The starting design was an antibody Fv with no confidently predicted position on its target, a pentraxin family member from Pocillopora. All structures described here, and all gains, losses and neutral effects, were computed rather than measured.

Target: MPFQLFLLGYLLVFPAPRSIENYAMKYPAIPSDLSQLSLCFFVKVVTDQKLQSIFSYAKLDENDIYAESSPTETALGINDKHGSFNASVYDGAWHHLCFTWENTYGELRLYKNGQFEGQHMGFEVGYTVRSGGHLVLGQDQDTVGGGFELENTLNSQLAEVNMWDRVLSEKEIAAQYTNCRIPSGSVVTWSEFKTLTHGSVIVKH

Starting design: VH: EVQLQQSGPELVKPGASVKISCKASGYDFTYYNINWVKQSHGKNLEWIGLIDLTFGTTRYNQKFKGKATLTVDKSSRTAYMELLSLTSEDSAVYYCARRWHGNRYLDVWGAGTTVTVSS VL: DIQMTQTTSSLSASLGDRVTISCRASQDINDRLHWYQQKPDGTVNLLIFYANDLESGVPSRFSGSGSGTDYSLTISNLEQEDIATYFCQQKRNGIFTFGGGTKLEIK

The two are predicted to dock like this:
């Protein structure tokens, strides 16, 4: 358990009550088209037992990437296809989640707390994530950069959201969970979000 | 089996209100919302709004704000729609339909509730 | 709001025919076009989602095609049970809009 997380940086608090005004946004995001990705973050679901819409990325008018959790599942979506895993983060503790995906064989994997949780094969084979879209923390997007819907929001704490344009190894992922210092993402970097918050989102050190 | 059971036909007078129901069963409600759709004259379909059965979160088509009110009884998994200040323009069939929160389509529909406002 | 237009309001065809029903969006909807069948008794079923994905349990004689603003529903080998009104639908900016419907009759 990464109990030193708060000593090295900041976290974002998406407080109750849920609001479509509470988010962090980067535009333009993702500097080049992706045929591979790894998306990792720490999340703590506080008292809310509702769906947590953690991450969304949209270039056209839909979610090209989204990440979400429910009391029973954790999922990554790509090109409107939902890839779910039977993994829960709803116990009030900090959890580390990493998704990896590549478009040659369509291998989508989830790691929870440094451990492999499962995979889907044939997931969005041949799809390419387009660069230069809107990246939003705490909201799903029904249109590019907007279309926020109260049912698809976040009420949790979030830290170290990073993305790479490659599939991280299991060793690299496990090290993120056990390391007091998390590597910066190559295409999405956590340090950028500190000044990109809206609404009642709290930057906490 | 997934089912949306709607209440029976309503015959009401102008100026009155009516409350119709949609009871959901056979699926995990956490990921779905209930959407209400009006069908006028057997033709035109119009989206009224949605409600989350688990959380009671609502969103409305602006056209129907002030006309329709959506509520939920979470313990019975029943969504309600109340229509206020009825006129003949409100005579229609009203459907409830579920949507997975990430989809842009309505995958299961109720049988519809006919509301007739006597002229 | 995005306007959905089904220019053919009523269509007659014979059993065994191939029928095509058209739907046009007022702007590009990126294949986010869905088709519903409303039977004469009022029962509504989803047929096709995201332009060409067939809903589970729907007969393979139904297919969808199109892109951008122009979409079609095709029914091959028309059967008696296909007497219905067919609606297209899209959702954008949180707002659902439907086509005016195409009523299919068999003669």

Binder residues are marked HC (heavy chain) or LC (light chain), and unmarked residues belong to the target. Numbering is sequential along each chain. Each mutant was built on and compared with the baseline, the best design up to that point.

The first mutant carried phenylalanine in place of HC Tyr31, proline in place of HC Arg59, arginine in place of HC Trp100 and tyrosine in place of HC Arg104, spanning all three heavy-chain binding loops (CDRs). Adopting them was predicted to cause a loss of binding. With neither design reliably placed, contacts could not explain why.

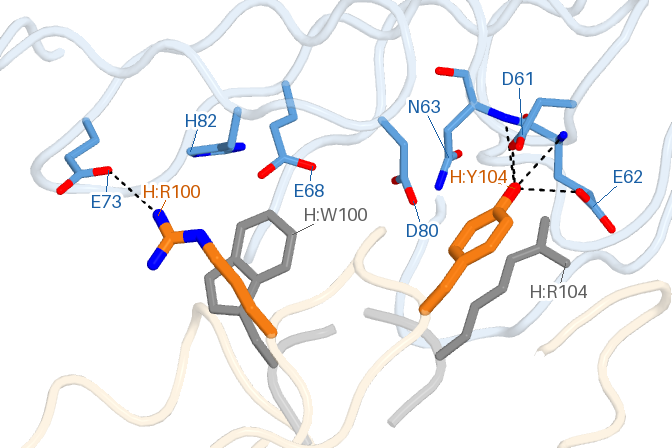
Arginine in place of HC Trp100 and tyrosine in place of HC Arg104, with old side chains gray, new ones orange, and target residues including Asp61, Glu62 and His82 blue. Only one of the repeated predictions is pictured each time, with dashes for its possible hydrogen bonds; some don't hold up in repeat predictions, and the text doesn't count them.

Arginine was next put in place of both HC His101 (CDR-H3) and LC Lys91 (CDR-L3). Modelling estimated that the pair diminished binding, and the pose stayed uncertain.

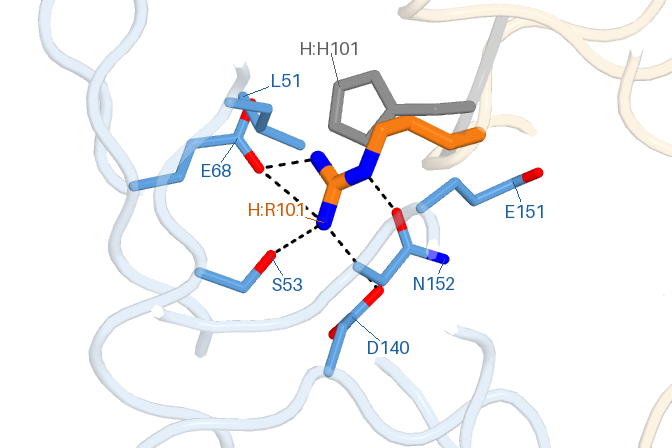
Arginine in place of HC His101, with target Leu51, Glu68 and Asp140.

Leucine in place of LC Gly94 added a branched side chain to CDR-L3. The computed effect was unfavorable, again with no dependable interface to interpret.

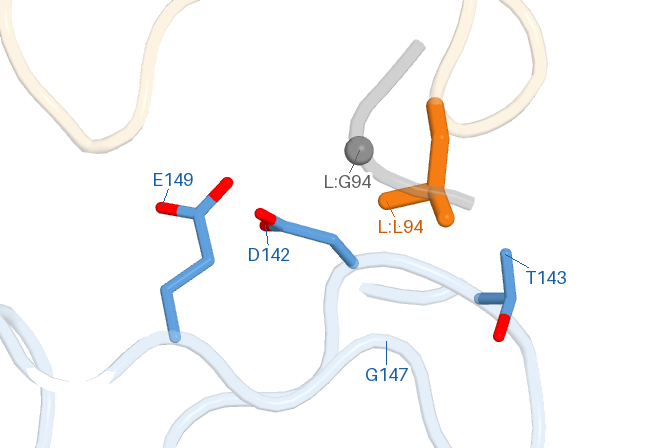
Leucine in place of LC Gly94, with target Asp142, Thr143 and Glu149.

Serine in place of HC Thr30 and arginine in place of HC Tyr31 (CDR-H1) were combined with glutamate in place of LC Lys91 and glutamine in place of LC Asn93 (CDR-L3). This mutant lost predicted affinity. Its placement was also unresolved, and the starting design remained the baseline.

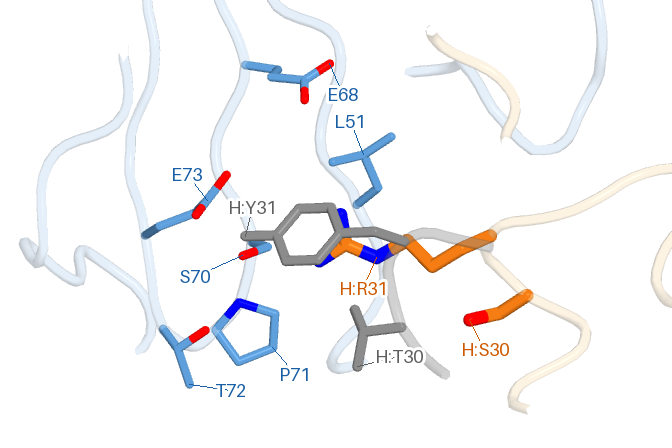
Serine in place of HC Thr30 and arginine in place of HC Tyr31, with target Leu51, Glu68 and Ser70.

Leucine was tried alone in place of HC Phe29 (CDR-H1). For this mutant, predicted affinity improved, and it became the baseline. The Fv now had a defined pose, although the leucine made no consistent target contact. This position usually points into the antibody fold, so the effect may have come through the shape of the loop.

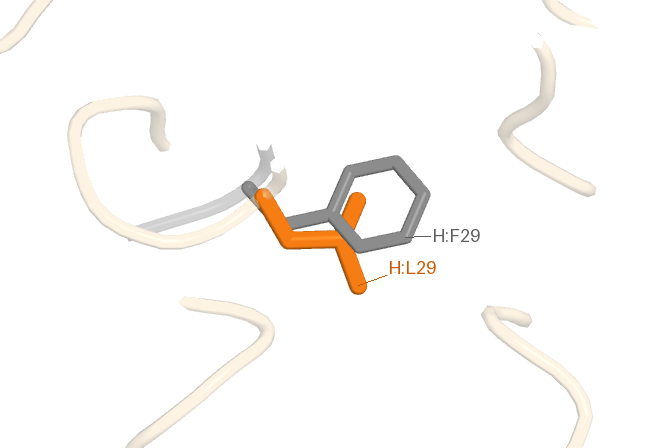
Leucine in place of HC Phe29, with the old binder laid onto the new pose and no target residue close enough to draw.

The next mutant had glycine in place of LC Arg32 (CDR-L1), tyrosine in place of LC Asp53 (CDR-L2) and glycine in place of LC Asn93. The arginine had hydrogen-bonded to target Asn79 and formed a salt bridge with Asp80, the aspartate had paired with Lys81, and the asparagine had touched Thr143 and bonded to the Val144 backbone. The mutant was predicted to associate far less readily than the baseline. The defined pose disappeared, plausibly because several polar anchors went at once.

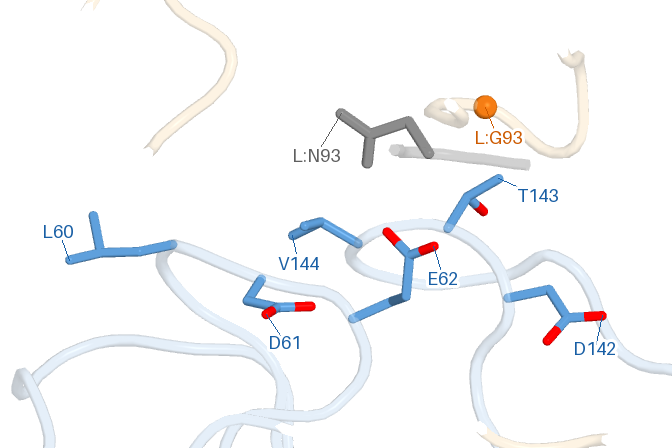
Glycine in place of LC Asn93, with target Glu62, Thr143 and Val144.

Histidine in place of HC Asp52 (CDR-H2), which lay against target Glu151, was paired with lysine in place of LC Arg32, the partner of Asn79 and Asp80. Taking on both brought a predicted improvement in binding, and both were kept. Histidine still met Glu151 but without the like charge, while lysine retained both partners and added a salt bridge to Asp61. Less repulsion, more attraction or both could have been responsible.

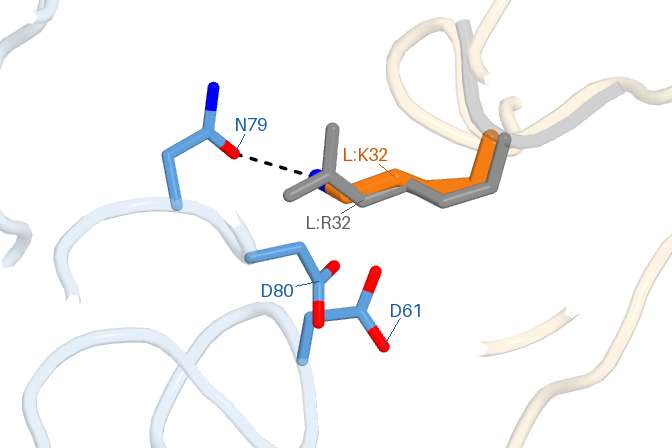
Lysine in place of LC Arg32, with target Asp61, Asn79 and Asp80.

Lysine was then put in place of both HC Asn33 (CDR-H1) and HC Gly102 (CDR-H3), with arginine in place of LC Lys91. The asparagine had only grazed target Glu149 and Glu151, the glycine backbone had bonded to Asn63, and LC Lys91 had bridged Glu62 and Asp142. Modelling estimated that the set greatly boosted binding, and it was carried forward. HC Lys33 formed salt bridges with Glu149 and Glu151. HC Lys102 kept the backbone bond, added a side-chain bond to Asn63, lay against Tyr66 and paired with Asp140. LC Arg91 held only Asp142, and LC Asn30 switched its hydrogen bond from Asn79 to Asp61. Long, positive side chains reaching acidic target loops probably explained the gain, though no mutation was tested alone.

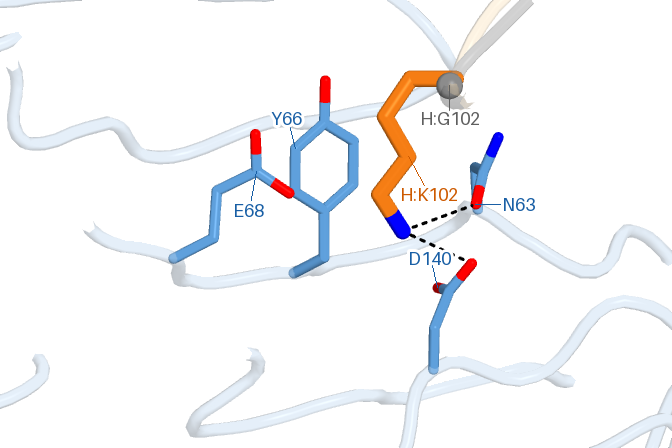
Lysine in place of HC Gly102, with target Asn63, Tyr66 and Asp140.

Tyrosine in place of HC Phe55 (CDR-H2) added a hydroxyl to a ring resting on target Lys50, Leu150 and Glu151. The computed effect was about neutral, and the baseline stood. Tyrosine lost Leu150 but kept the other two, suggesting that either ring could serve.

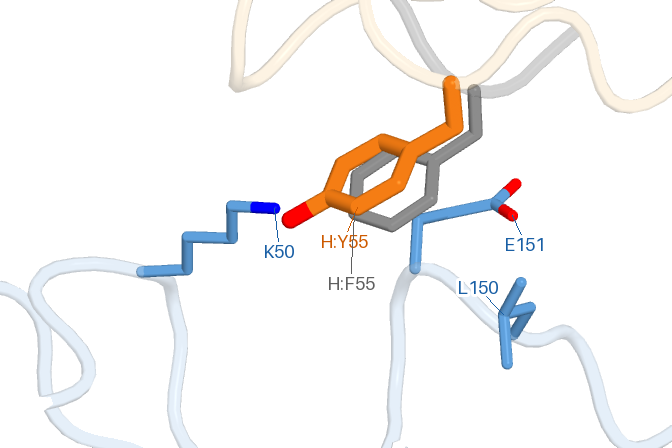
Tyrosine in place of HC Phe55, with target Lys50, Leu150 and Glu151.

In CDR-L2, glycine in place of LC Tyr50 accompanied glutamate in place of LC Asp53. The tyrosine had lain across target Asp80 and Lys81, and the aspartate had paired with Lys81. The mutant lost predicted affinity and was dropped. Glycine made no lasting contact, glutamate scarcely reached Lys81, and LC Arg92 lost a salt bridge to Asp61. Removing the ring may have loosened this side of the interface.

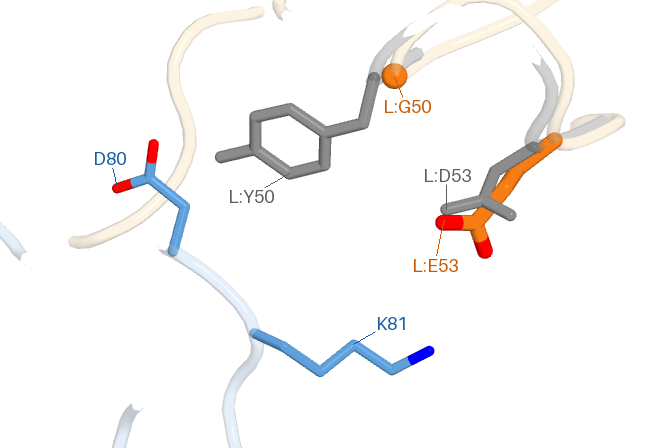
Glycine in place of LC Tyr50 and glutamate in place of LC Asp53, with target Asp80 and Lys81.

Arginine was tried in place of HC Lys33, which bridged target Glu149 and Glu151. For this mutant, predicted affinity held roughly steady, and lysine stayed. Arginine paired only with Glu149, so positive charge here may have mattered more than the exact pairing.

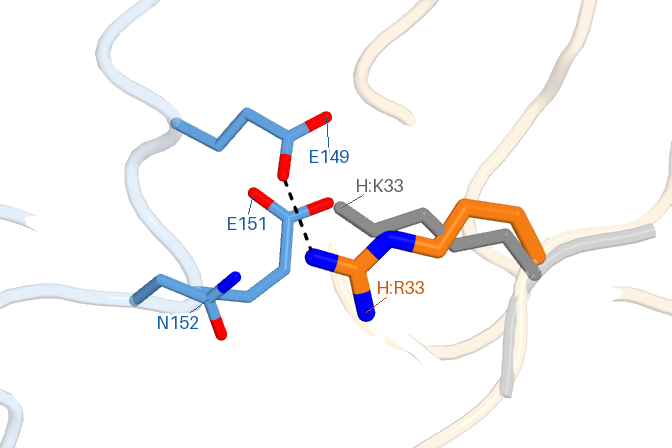
Arginine in place of HC Lys33, with target Glu149, Glu151 and Asn152.

Another mutant had arginine in place of both HC Lys102 and LC Lys32, phenylalanine in place of LC Tyr50 and serine in place of LC Asn93. HC Lys102 had engaged target Asn63, Tyr66 and Asp140, while the three LC residues had together contacted Asp61, Glu62, Asn79 to Lys81 and Thr143. The mutant was predicted to associate about as readily as the baseline and was not adopted. Each replacement kept its predecessor's partners, which likely explained the tolerance. HC Arg102 also reached Glu68, while LC Asp53 lost its bridge to Lys81.

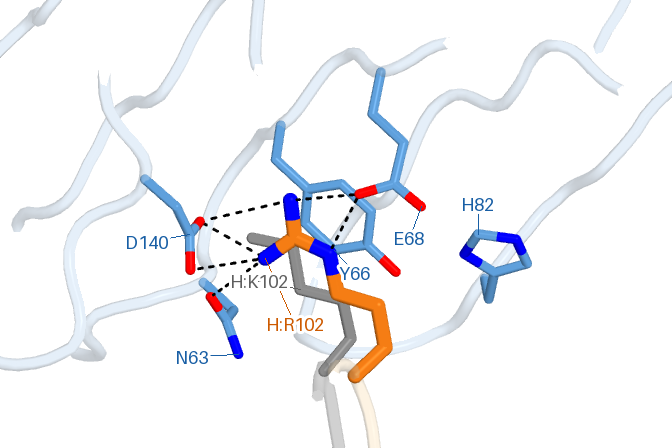
Arginine in place of HC Lys102, with target Asn63, Tyr66, Glu68 and Asp140.

Alanine in place of HC Tyr31 and glycine in place of HC Phe55 were joined by tryptophan in place of LC Asp53 and lysine in place of LC Gly94. The tyrosine had rested on target Leu51 and Ser70, and the phenylalanine on Lys50, Leu150 and Glu151. The aspartate had paired with Lys81, and LC Gly94 had brushed Glu62 and Asp142. Adopting the set was predicted to cause a large loss of binding. Both shortened HC residues largely lost touch, tryptophan met Lys81 without a salt bridge, and HC Lys33 and LC Lys32 released Glu151 and Asp61, respectively. New contacts from LC Lys94 to Asp142, Thr143 and Gly147 apparently could not compensate.

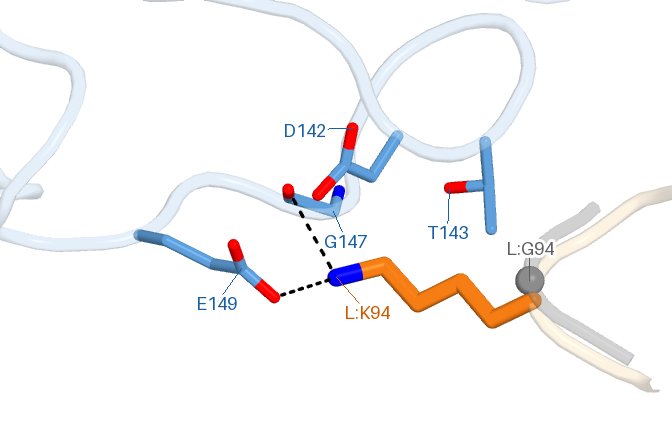
Lysine in place of LC Gly94, with target Asp142, Thr143 and Gly147.

The same baseline then received valine in place of HC Thr57, serine in place of HC Arg59, phenylalanine in place of HC Trp100 and tyrosine in place of HC Arg104. In CDR-H2, the threonine had hydrogen-bonded to target Glu151 and the arginine had paired with Glu149. In CDR-H3, the tryptophan had touched His82 and the arginine had bridged Asp61, Glu62 and Asp80. Modelling estimated that binding was sharply diminished, and the mutant was discarded. Valine and phenylalanine kept only packing contacts, serine had no stable partner, and tyrosine bonded to Glu62 alone. Losing both positive charges beside acidic residues was the likeliest cause, though it was not isolated.

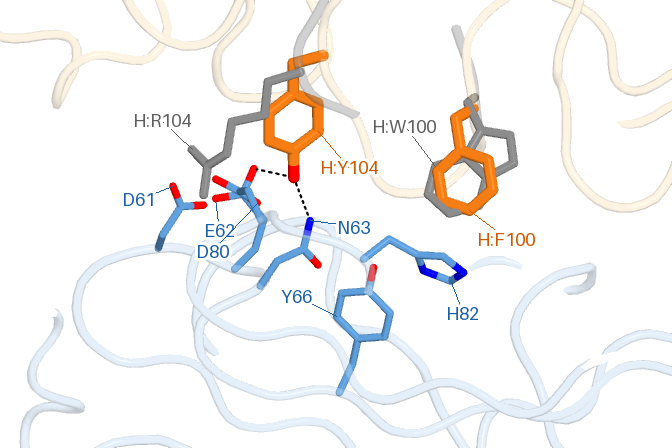
Phenylalanine in place of HC Trp100 and tyrosine in place of HC Arg104, with target Asp61, Glu62, Asp80 and His82.

Aspartate in place of HC Phe55 came with lysine in place of HC Arg59 and glutamate in place of LC Asn93. The ring had covered target Lys50, Leu150 and Glu151, the arginine had paired with Glu149, and the asparagine had touched Thr143 and bonded through its backbone to Glu62. The computed effect was unfavorable, leaving the baseline unchanged. Lysine bridged both Asp142 and Glu149, but aspartate made almost no contact, glutamate brought a like charge close to Glu62, and HC Thr57 lost its bond to Glu151. Lost packing and added repulsion probably outweighed the extra bridge.

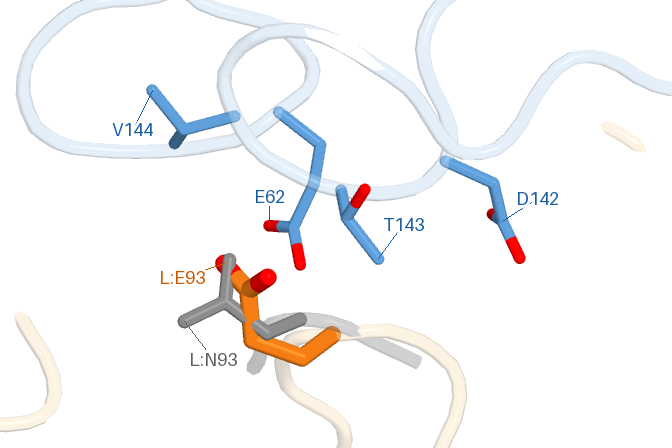
Glutamate in place of LC Asn93, with target Glu62, Asp142 and Thr143.

Aspartate in place of HC Thr30 and tyrosine in place of HC Phe55 were combined with histidine in place of LC Asn30 (CDR-L1) and glutamate in place of LC Asp53. The threonine had lacked a regular partner, the phenylalanine had covered target Lys50, Leu150 and Glu151, the asparagine had bonded to Asp61, and LC Asp53 had paired with Lys81. The mutant gained predicted affinity and became the baseline. HC Asp30 formed a salt bridge with Lys50, and LC His30 kept the Asp61 bond while packing against Leu60 and Asp61. HC Tyr55 rested on Leu150 and Glu151, and LC Glu53, this time with LC Tyr50 present, held Lys81. The new contacts at HC Asp30 and LC His30 were plausible but unproven sources of the gain.

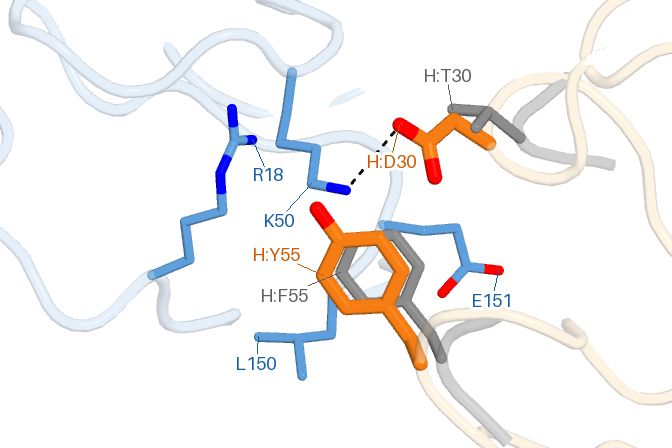
Aspartate in place of HC Thr30 and tyrosine in place of HC Phe55, with target Arg18, Lys50, Leu150 and Glu151.

This mutant was the best design overall, with a confidently modelled interface and far better predicted binding than the start. It had acquired HC Leu29, HC Asp30, HC Lys33, HC His52, HC Tyr55, HC Lys102, LC His30, LC Lys32, LC Glu53 and LC Arg91.

Final design: VH: EVQLQQSGPELVKPGASVKISCKASGYDLDYYKINWVKQSHGKNLEWIGLIHLTYGTTRYNQKFKGKATLTVDKSSRTAYMELLSLTSEDSAVYYCARRWHKNRYLDVWGAGTTVTVSS VL: DIQMTQTTSSLSASLGDRVTISCRASQDIHDKLHWYQQKPDGTVNLLIFYANELESGVPSRFSGSGSGTDYSLTISNLEQEDIATYFCQQRRNGIFTFGGGTKLEIK

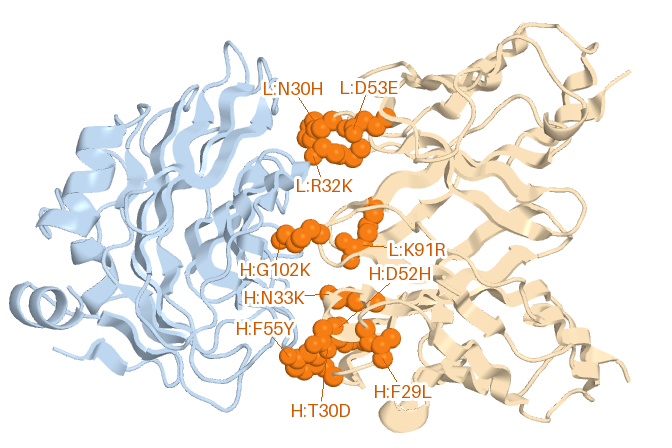
The final complex, with the target pale blue, the binder pale orange and side chains that differ from the start as orange spheres.

The predictions chiefly favored long, positive side chains facing two acidic regions of the target. HC Lys33, HC Arg59, HC Lys102 and LC Arg91 together met Asp140, Asp142, Glu149 and Glu151, while HC Arg104, LC Lys32 and LC Arg92 met Asp61, Glu62 and Asp80. Arginine served about as well as HC Lys33, HC Lys102 or LC Lys32. Acidic residues suited the positions opposite target lysines, with HC Asp30 facing Lys50 and LC Asp53 or LC Glu53 facing Lys81. Around these pairs, the favored design packed rings from HC Tyr31, HC Tyr55, HC Trp100, LC His30 and LC Tyr50, and drew hydrogen bonds from HC Thr57 and HC His101, with HC Leu29 apparently helping indirectly. Mostly on the evidence of combined mutations, the predictions disfavored replacing contact rings with small residues, neutralizing salt-bridging side chains, and placing negative charge beside target Glu62 or Glu151.